Antibody variants against a DUF2783 domain-containing protein

Our target is a DUF2783 domain-containing protein from Alphaproteobacteria: MTNLNTRLLQAHAAGDTKSISALYEEAADAATDDDAAGFFLTHAYVHALEAGLPSVEQLRDRLIKMGRDVPQG

We start from this antibody Fv, its heavy chain (HC) and light chain (LC) each numbered sequentially: VH: QVQLVQSGAEVKKPGSSVKVSCKASGGTFRYVTISWVRQAPGQGLEYLGEVLSISPLTNYNKKFKGRVTITADKSTSTAYMELSSLRSEDTAVYYCARFDIYDINGLRELDYWGQGTMVTVSS VL: DVVMTQSPLSLPVTLGQPASISCRSSQSLLGLFDLNGLNWFQQRPGQSPRRLIYKASNRSSGVPDRFSGSGSGTDFTLKISRVEAEDVGVYYCMQGLHFPPTFGQGTKLEIK

A model of the two together, with the target as the first chain:
């Protein structure tokens, strides 16, 4: 598997905002603890919002599911 | 231009709770996260936790999980930190600080800080 | 938790002389984009902390260029090329890569 960090660097260098969001979601999926996963997923969501991506609702739903123990967001 | 203004000093008895507010104003806070850090008199800095304003997530330092609750009210641009079951060793200045998730590359950086709130716990 | 160790803890300096503060982490701070999650803060007497340096070497807006940061991985340094009276205070490194963020013990800079 290609190093995730290398792919993020390449996406940023190319200005590929769609790939940046997807790569942060991939980082969230690979995270070994819930705090890291949630933090990276929030980055994926923020970049999707700024880029107007169709994935915005799916990412929001993932965040809600992940935060079910939090009184509010 | 960015300002974080905290509520005033508190004197509390052991066993009680304190709730400190942090109102953000000025600038544009698109993807702001509010963090809470404390400093006991003459001591260093200790991270309590954070609320991620754009998502429903809250992260707590496990040392304080169970006693600390961090919330945000978007309508007033105000975050709150409540610490329960207070002990004398909780005497400290409590700071709020922020960072903007969009440009931090997965790092916490705390670029603006509130003025601090002294909480004194004494019998 | 990642342990951050600063040295020295006390740093008396003559005005106009350089100052150097070391910060060592118990784990690598090299994160995404090969960026180091190391920050430096200044806390002047009676004030809130102020971020000086982020990502190991980037100066925050409004921070004089006599402040510089360097290092990577586990070993980091803050330098002040010529200390001024306004530089009195306590300096903290902080790692922001691993949760929870953790701070060094602080280095108290004083003018002799």
């Amino acid at each position: 598997m290609t190093n995730l960090n290398t792919r993020l660097l390449q996406a940023h260098a190319a200005g590929d905002t769609k790939s940046i969001s997807a790569l942060y979601e991939e980082a969230a999926d690979a995270a070994t603890d819930d705090d890291a996963a949630g933090f990276f997923l929030t980055h994926a969501y923020v970049h999707a919002l700024e880029a107007g991506l169709p994935s915005v609702e799916q990412l929001r739903d993932r965040l809600i599911k992940m935060g079910r123990d939090v009184p509010q967001g | 231009q960015v300002q974080l203004v905290q509520s005033g000093a508190e004197v509390k008895k052991p066993g009680s709770s304190v709730k400190v507010s942090c109102k953000a104003s000025g600038g544009t806070f698109r993807y702001v996260t509010i963090s809470w850090v404390r400093q006991a008199p003459g001591q260093g800095l200790e991270y309590l936790g954070e609320v991620l304003s754009i998502s429903p997530l809250t992260n707590y330092n496990k040392k304080f999980k169970g006693r600390v609750t961090i919330t945000a009210d978007k309508s007033t641009s105000t975050a709150y930190m409540e610490l329960s079951s207070l002990r004398s060793e909780d005497t400290a200045v409590y700071y709020c600080a922020r960072f903007d998730i969009y440009d931090i590359n997965g790092l916490r950086e705390l670029d603006y800080w509130g003025q601090g709130t002294m909480v004194t716990v004494s019998s | 938790d990642v342990v951050m160790t600063q040295s020295p803890l006390s740093l008396p300096v003559t005005l106009g002389q350089p100052a150097s503060i070391s910060c060592r982490s118990s784990q690598s701070l090299l994160g995404l984009f090969d960026l180091n999650g190391l920050n430096w803060f200044q806390q002047r007497p009676g004030q809130s902390p102020r971020r000086l340096i982020y990502k190991a070497s980037n100066r925050s807006s409004g921070v004089p260029d006599r402040f510089s940061g360097s290092g990577s991985g586990t070993d980091f340094t803050l330098k002040i090329s010529r200390v001024e009276a306004e530089d009195v205070g306590v300096y903290y490194c902080m790692q922001g890569l691993h949760f929870p963020p953790t701070f060094g013990q602080g280095t108290k800079l004083e003018i002799k």

All structures and binding changes here are a model's predictions, not measurements.

The first candidate changes HC Leu57 to Ile and HC Gly106 to Ile. The leucine rests against the target's Gly38, Leu63 and Met66, while the glycine makes only glancing contact. The pair is predicted to improve binding and becomes the parent sequence. HC Ile57 meets target Thr42, Tyr45, Leu63, Arg68 and Asp69, with new hydrogen bonds forming nearby, and HC Ile106 reaches target Tyr24, Phe40 and His43. Better packing at either site could be responsible.

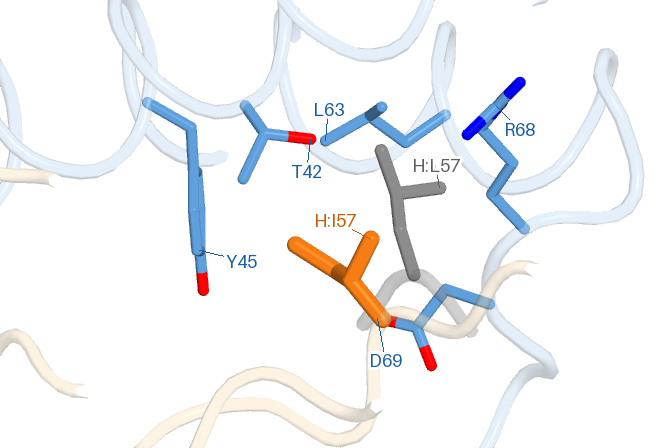
HC Leu57 to Ile, with the old binder overlaid on the new pose, shows the old side chain in gray, the new in orange, and target Thr42, Tyr45, Leu63, Arg68 and Asp69 in blue. These views use one predicted model apiece and draw its polar contacts as dashes; the description keeps to bonds found in a majority of the models.

Next come HC Leu52 to Ile and HC Asn59 to Glu. The leucine contacts target Tyr45 and Val46; the asparagine hydrogen-bonds to target Asp35 and touches Arg68. This candidate ranks far lower. The model cannot place it reliably, though a glutamate near Asp35 would plausibly be repelled.

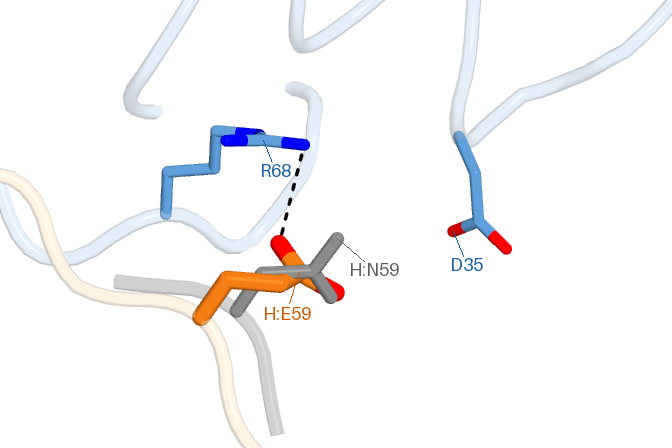
HC Asn59 to Glu is shown with target Asp35 and Arg68.

Now take HC Pro56 to Ala and HC Asp103 to Leu. Both original residues merely graze the target, the proline near its Asp69 and the aspartate near its His43. The calculation strongly disfavors the pair. The replacements also make little contact, but HC Ser55 loses its hydrogen bond to target Asp69, and HC Arg108 approaches the like charge of target Arg68. The originals may help shape their loops.

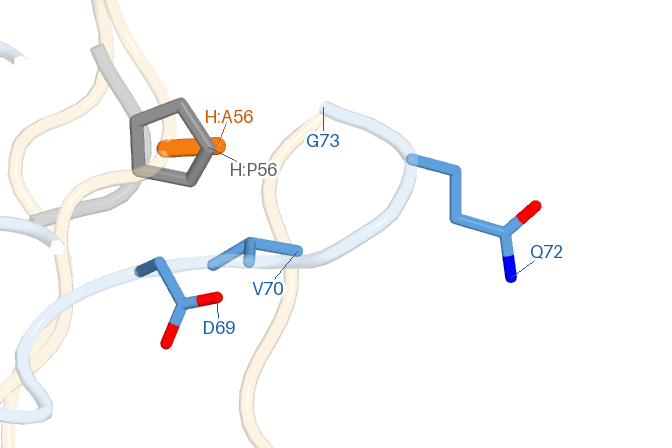
HC Pro56 to Ala appears beside target Asp69, Val70 and Gln72.

We then change HC Tyr102 to Ala and LC Phe99 to Ser. The tyrosine lies against target Val46, His47 and Glu50, and the phenylalanine against target Asp35. The result is a much poorer predicted binder, with no dependable pose. Removing two large rings probably sacrifices too much contact surface.

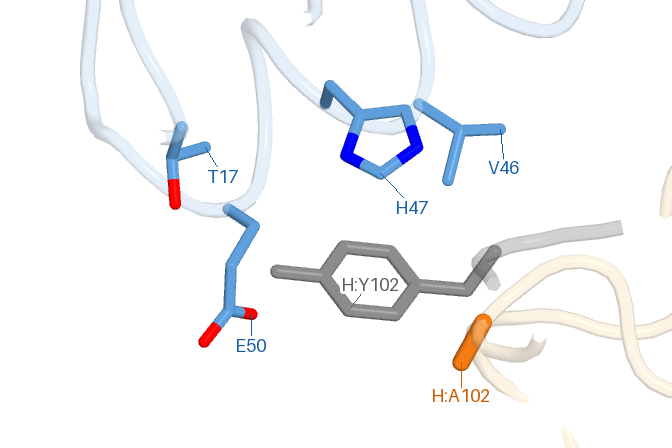
HC Tyr102 to Ala is overlaid on the earlier pose, near target Val46, His47 and Glu50.

Another candidate pairs HC Thr58 to Gln with LC Phe33 to Asn. The threonine shares a backbone hydrogen bond with target Arg68, and the phenylalanine covers target Asn5, Leu8 and Leu9. The modelled interface deteriorates. The backbone bond survives, but LC Asn33 retains only Leu9, suggesting that a short polar side chain suits this leucine patch poorly.

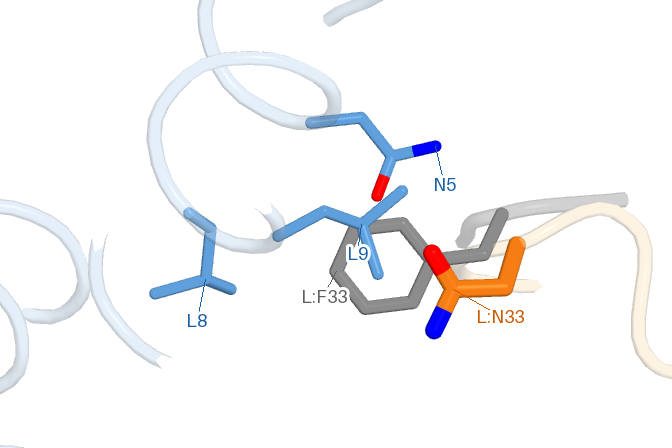
LC Phe33 to Asn is drawn with target Asn5, Leu8 and Leu9.

Consider HC Ile57 to Val and HC Ile101 to Leu. The first isoleucine spans the target surface around Thr42, Leu63 and Asp69; the second sits on target Thr42, His43 and Val46. These substitutions are predicted to impair binding. HC Val57 gives up Thr42, Arg68 and Asp69, and its neighbors lose hydrogen bonds, while HC Leu101 trades Thr42 and Val46 for target Phe39. Since both stay hydrophobic, shape seems to matter.

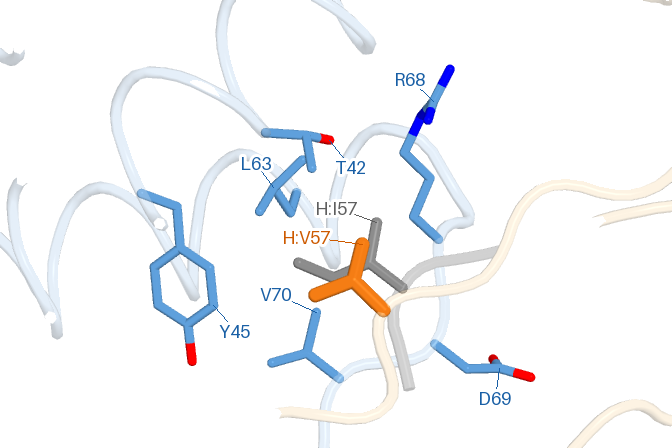
HC Ile57 to Val is seen among target Thr42, Tyr45, Leu63, Arg68, Asp69 and Val70.

We turn to HC Thr33 to Met and LC Phe33 to Met. The threonine has no consistent partner, and the phenylalanine lies on target Asn5, Leu8 and Leu9. The calculation favors this candidate, making it the parent sequence. LC Met33 keeps both leucines and forms a backbone hydrogen bond with Asn5, LC Leu32 gains target Leu4 and Leu8, and HC Met33 brushes target Thr42. A flexible nonpolar side chain may help the LC loop settle, though either methionine could contribute.

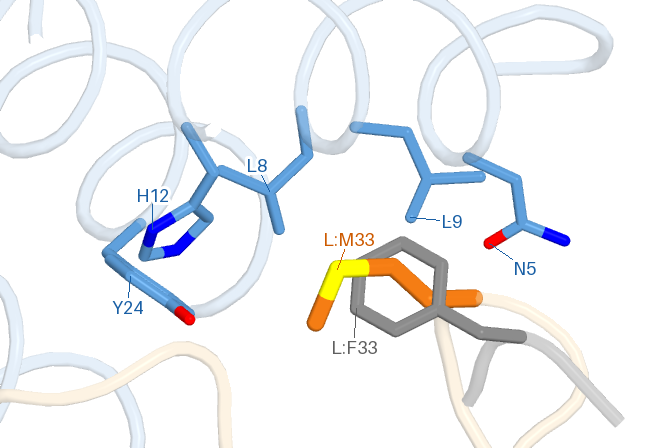
LC Phe33 to Met is shown with target Asn5, Leu8, Leu9 and His12.

On this parent we try HC Asp103 to Arg and HC Ile104 to Ser. The isoleucine leans on target His12, which the aspartate only skims. Predicted binding is essentially unchanged, and the parent stays. The arginine finds no lasting partner, while the serine hydrogen-bonds to target His43, perhaps compensating for the lost packing.

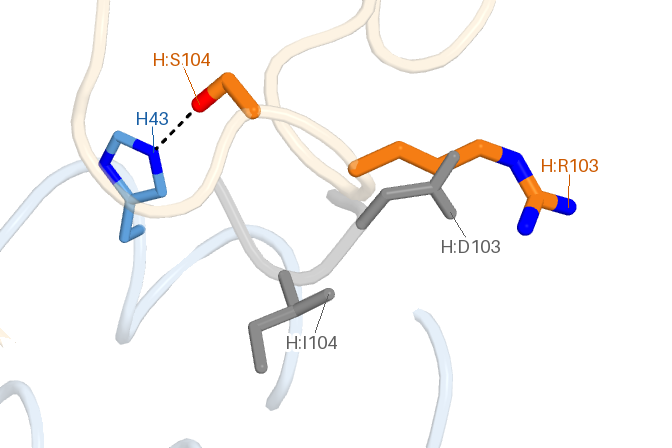
HC Ile104 to Ser and HC Asp103 to Arg appear with target His43, the old binder overlaid on the new pose.

Next are HC Ile106 to Asp and LC Phe99 to Gln. The isoleucine contacts target Tyr24 and Phe40, and the phenylalanine target Asp35. The pair is predicted to impair binding severely. The glutamine still reaches Asp35, but the aspartate leaves both rings, and HC Asn59 loses its hydrogen bond to Asp35. A negative charge is probably costly beside this aromatic patch.

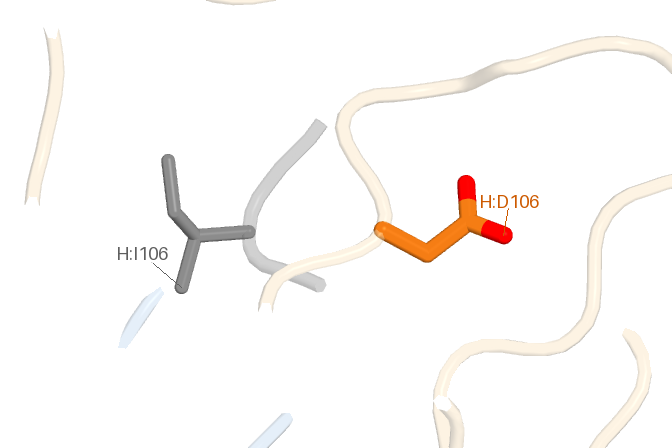
HC Ile106 to Asp is shown with the old binder overlaid on the new pose.

What about HC Ile57 to Phe with HC Arg108 to Trp? In this parent, the isoleucine touches target Tyr45, Leu63 and Asp69, and the arginine target Phe39. The candidate ranks lower. The tryptophan keeps Phe39, but HC Phe57 shifts toward target Gly38 and Thr42, and HC Thr58 loses its backbone bond to target Arg68. The bulkier phenylalanine may displace its loop.

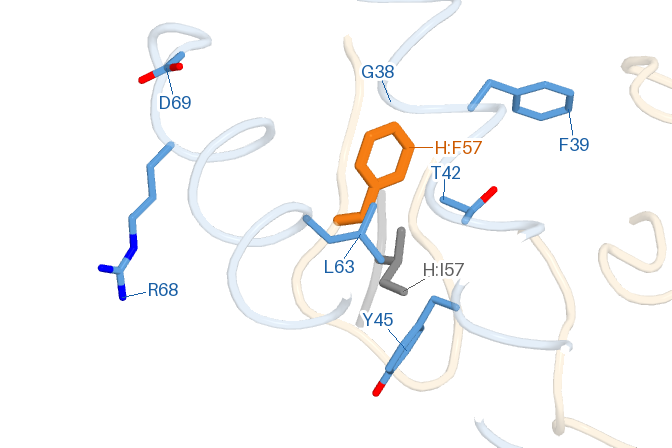
HC Ile57 to Phe is drawn among target Gly38, Thr42, Tyr45, Leu63, Arg68 and Asp69.

Now we change HC Tyr102 to Leu and HC Ile106 to Gly. The tyrosine covers target Val46, His47 and Glu50, with a backbone hydrogen bond to His47, and the isoleucine meets target Tyr24 and Phe40. The modelled interface improves, and both substitutions enter the parent sequence. HC Leu102 keeps the same partners without that bond. The restored glycine makes a backbone hydrogen bond to target His43, HC Ile104 settles onto target Phe39 and His43, and LC Leu32 picks up Tyr24. Smaller residues may let their neighbors fit more closely.

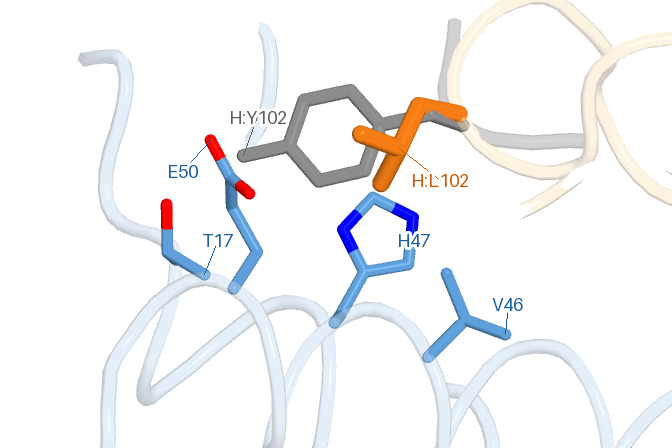
HC Tyr102 to Leu appears beside target Val46, His47 and Glu50.

The following candidate carries HC Ile54 to Tyr and HC Ser55 to Tyr, at positions that scarcely reach the target near its Tyr45. It ranks about level with the parent, which we keep. HC Tyr54 rests on target Leu49, and HC Tyr55 contacts target Tyr45 and Arg60 and hydrogen-bonds to Asp69. However, HC Tyr31 loses its hydrogen bond to target Glu50, so gains and losses may cancel.

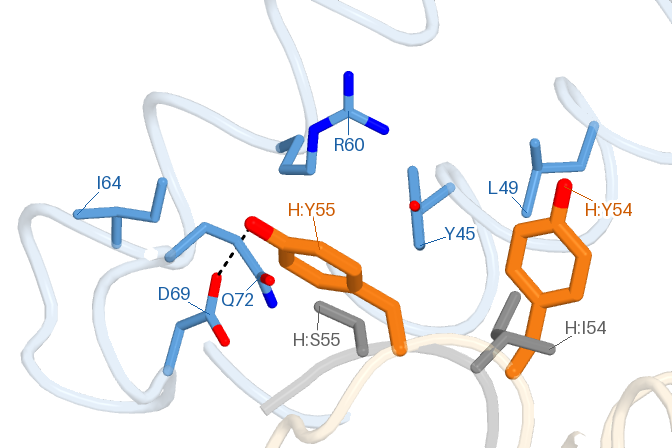
HC Ser55 to Tyr and HC Ile54 to Tyr are shown with target Tyr45, Leu49, Arg60 and Asp69.

Take HC Ile101 to Trp and LC Leu32 to Trp. The isoleucine sits on target Thr42, His43 and Val46, and the leucine among target Leu8, Tyr24, Ala27 and Phe40. This is a far poorer predicted binder. Both tryptophans reach target Phe39, while HC Phe99 and HC Ile104 lose it, and LC Trp32 lacks the Leu8 and Ala27 contacts. The large rings probably crowd out existing packing.

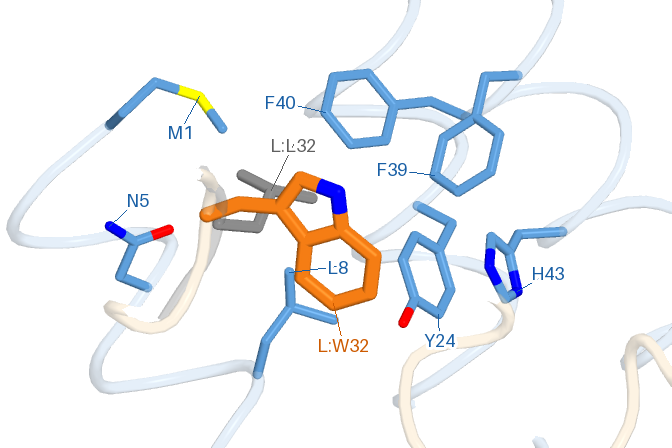
LC Leu32 to Trp is seen among target Leu8, Tyr24, Phe39 and Phe40.

We revisit HC Ile54 to Tyr, this time with HC Leu102 to Asn. The isoleucine grazes target Tyr45 and Leu49; the leucine covers target Val46, His47 and Glu50. The calculation disfavors the combination. The asparagine hydrogen-bonds to His47 and Glu50, but HC Tyr31 loses its own bond to Glu50, and HC Ile104 leaves target Phe39 and His43. Because HC Tyr54 was tolerated in another pairing, the polar asparagine is the likelier cause.

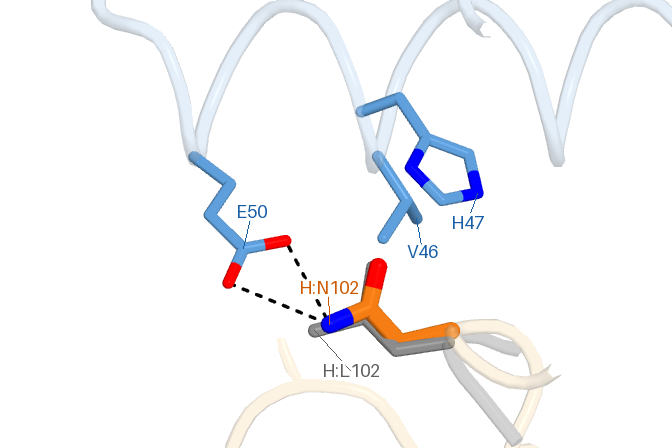
HC Leu102 to Asn is drawn with target Val46, His47 and Glu50.

Then come HC Arg30 to His and HC Gly106 to Leu. The arginine forms a salt bridge with target Glu50, and the glycine's backbone bonds to target His43. The modelled interface deteriorates. The histidine has no stable contact, and the leucine occupies target Tyr24 and His43 as LC Leu32 and HC Ile104 lose them. The missing salt bridge is a plausible cause; bulk at HC position 106 is less clearly to blame, since earlier parents accommodate isoleucine.

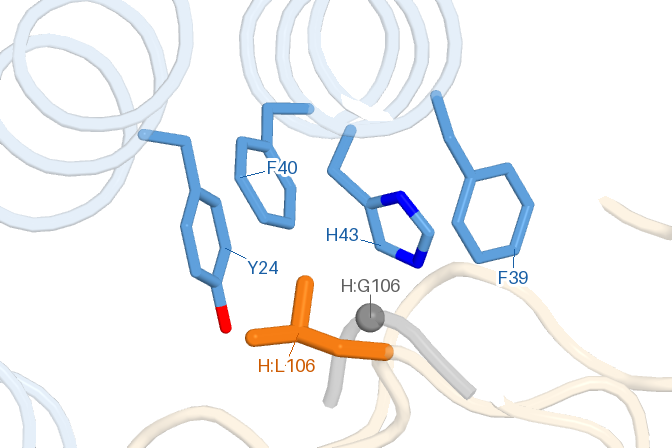
HC Gly106 to Leu appears among target Tyr24, Phe39, Phe40 and His43.

We also test HC Asn105 to Gly and LC Met33 to Leu. The asparagine makes only faint contacts, while the methionine lies along target Leu8, Leu9 and His12. This candidate ranks lower. LC Leu33 keeps the leucines but misses His12, and HC Ile104 and HC Gly106 lose their hold on target His43. A shorter reach, a looser HC loop, or both could explain it.

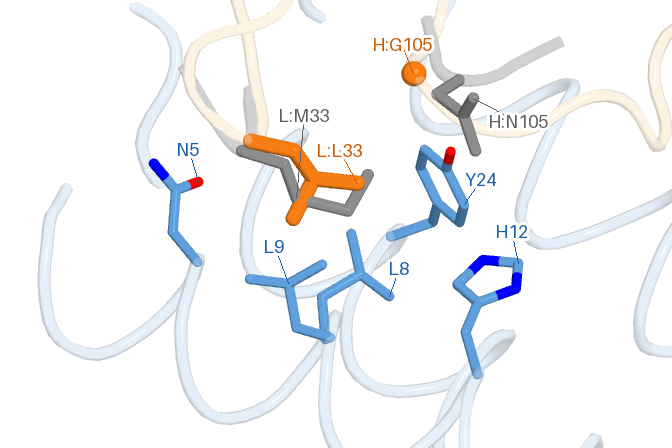
LC Met33 to Leu and HC Asn105 to Gly are shown with target Asn5, Leu8, Leu9, His12 and Tyr24.

The best design overall carries HC Thr33 to Met, HC Leu57 to Ile, HC Tyr102 to Leu and LC Phe33 to Met. It is a far better predicted binder than the start, with a confidently modelled interface.

Here is its sequence: VH: QVQLVQSGAEVKKPGSSVKVSCKASGGTFRYVMISWVRQAPGQGLEYLGEVLSISPITNYNKKFKGRVTITADKSTSTAYMELSSLRSEDTAVYYCARFDILDINGLRELDYWGQGTMVTVSS VL: DVVMTQSPLSLPVTLGQPASISCRSSQSLLGLMDLNGLNWFQQRPGQSPRRLIYKASNRSSGVPDRFSGSGSGTDFTLKISRVEAEDVGVYYCMQGLHFPPTFGQGTKLEIK

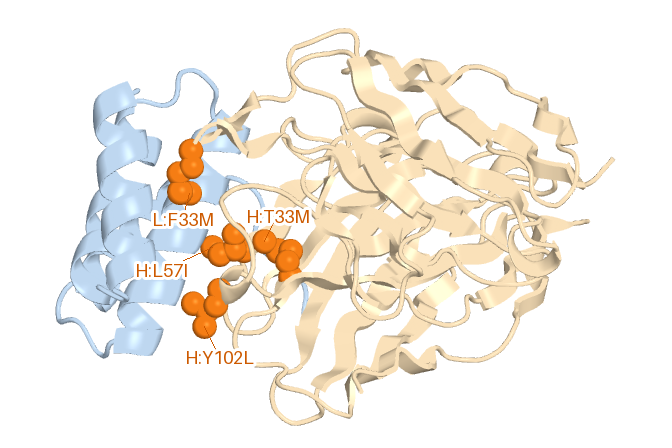
The final complex shows the target in pale blue, the binder in pale orange, and side chains that differ from the start as orange spheres.

So what does this target want? The substitutions come in pairs, so individual preferences are inferences. The predictions favor medium-sized nonpolar side chains: HC Ile101 and HC Leu102 along the target helix from Thr42 to Glu50, HC Ile57 on target Leu63, and LC Leu32 and LC Met33 across target Leu8, Leu9, Tyr24 and Phe40. Around that core, they favor keeping HC Arg30 and HC Tyr31 paired with target Glu50, HC Asn59 with target Asp35, and the backbone of HC Gly106 with target His43.

They disfavor candidates with acidic residues at HC positions 59 or 106, tryptophans at HC 101 and LC 32, alanine or asparagine at HC 102, or asparagine at LC 33. Added bulk and new hydrogen bonds bring no dependable predicted gain when the neighboring residues lose their own contacts.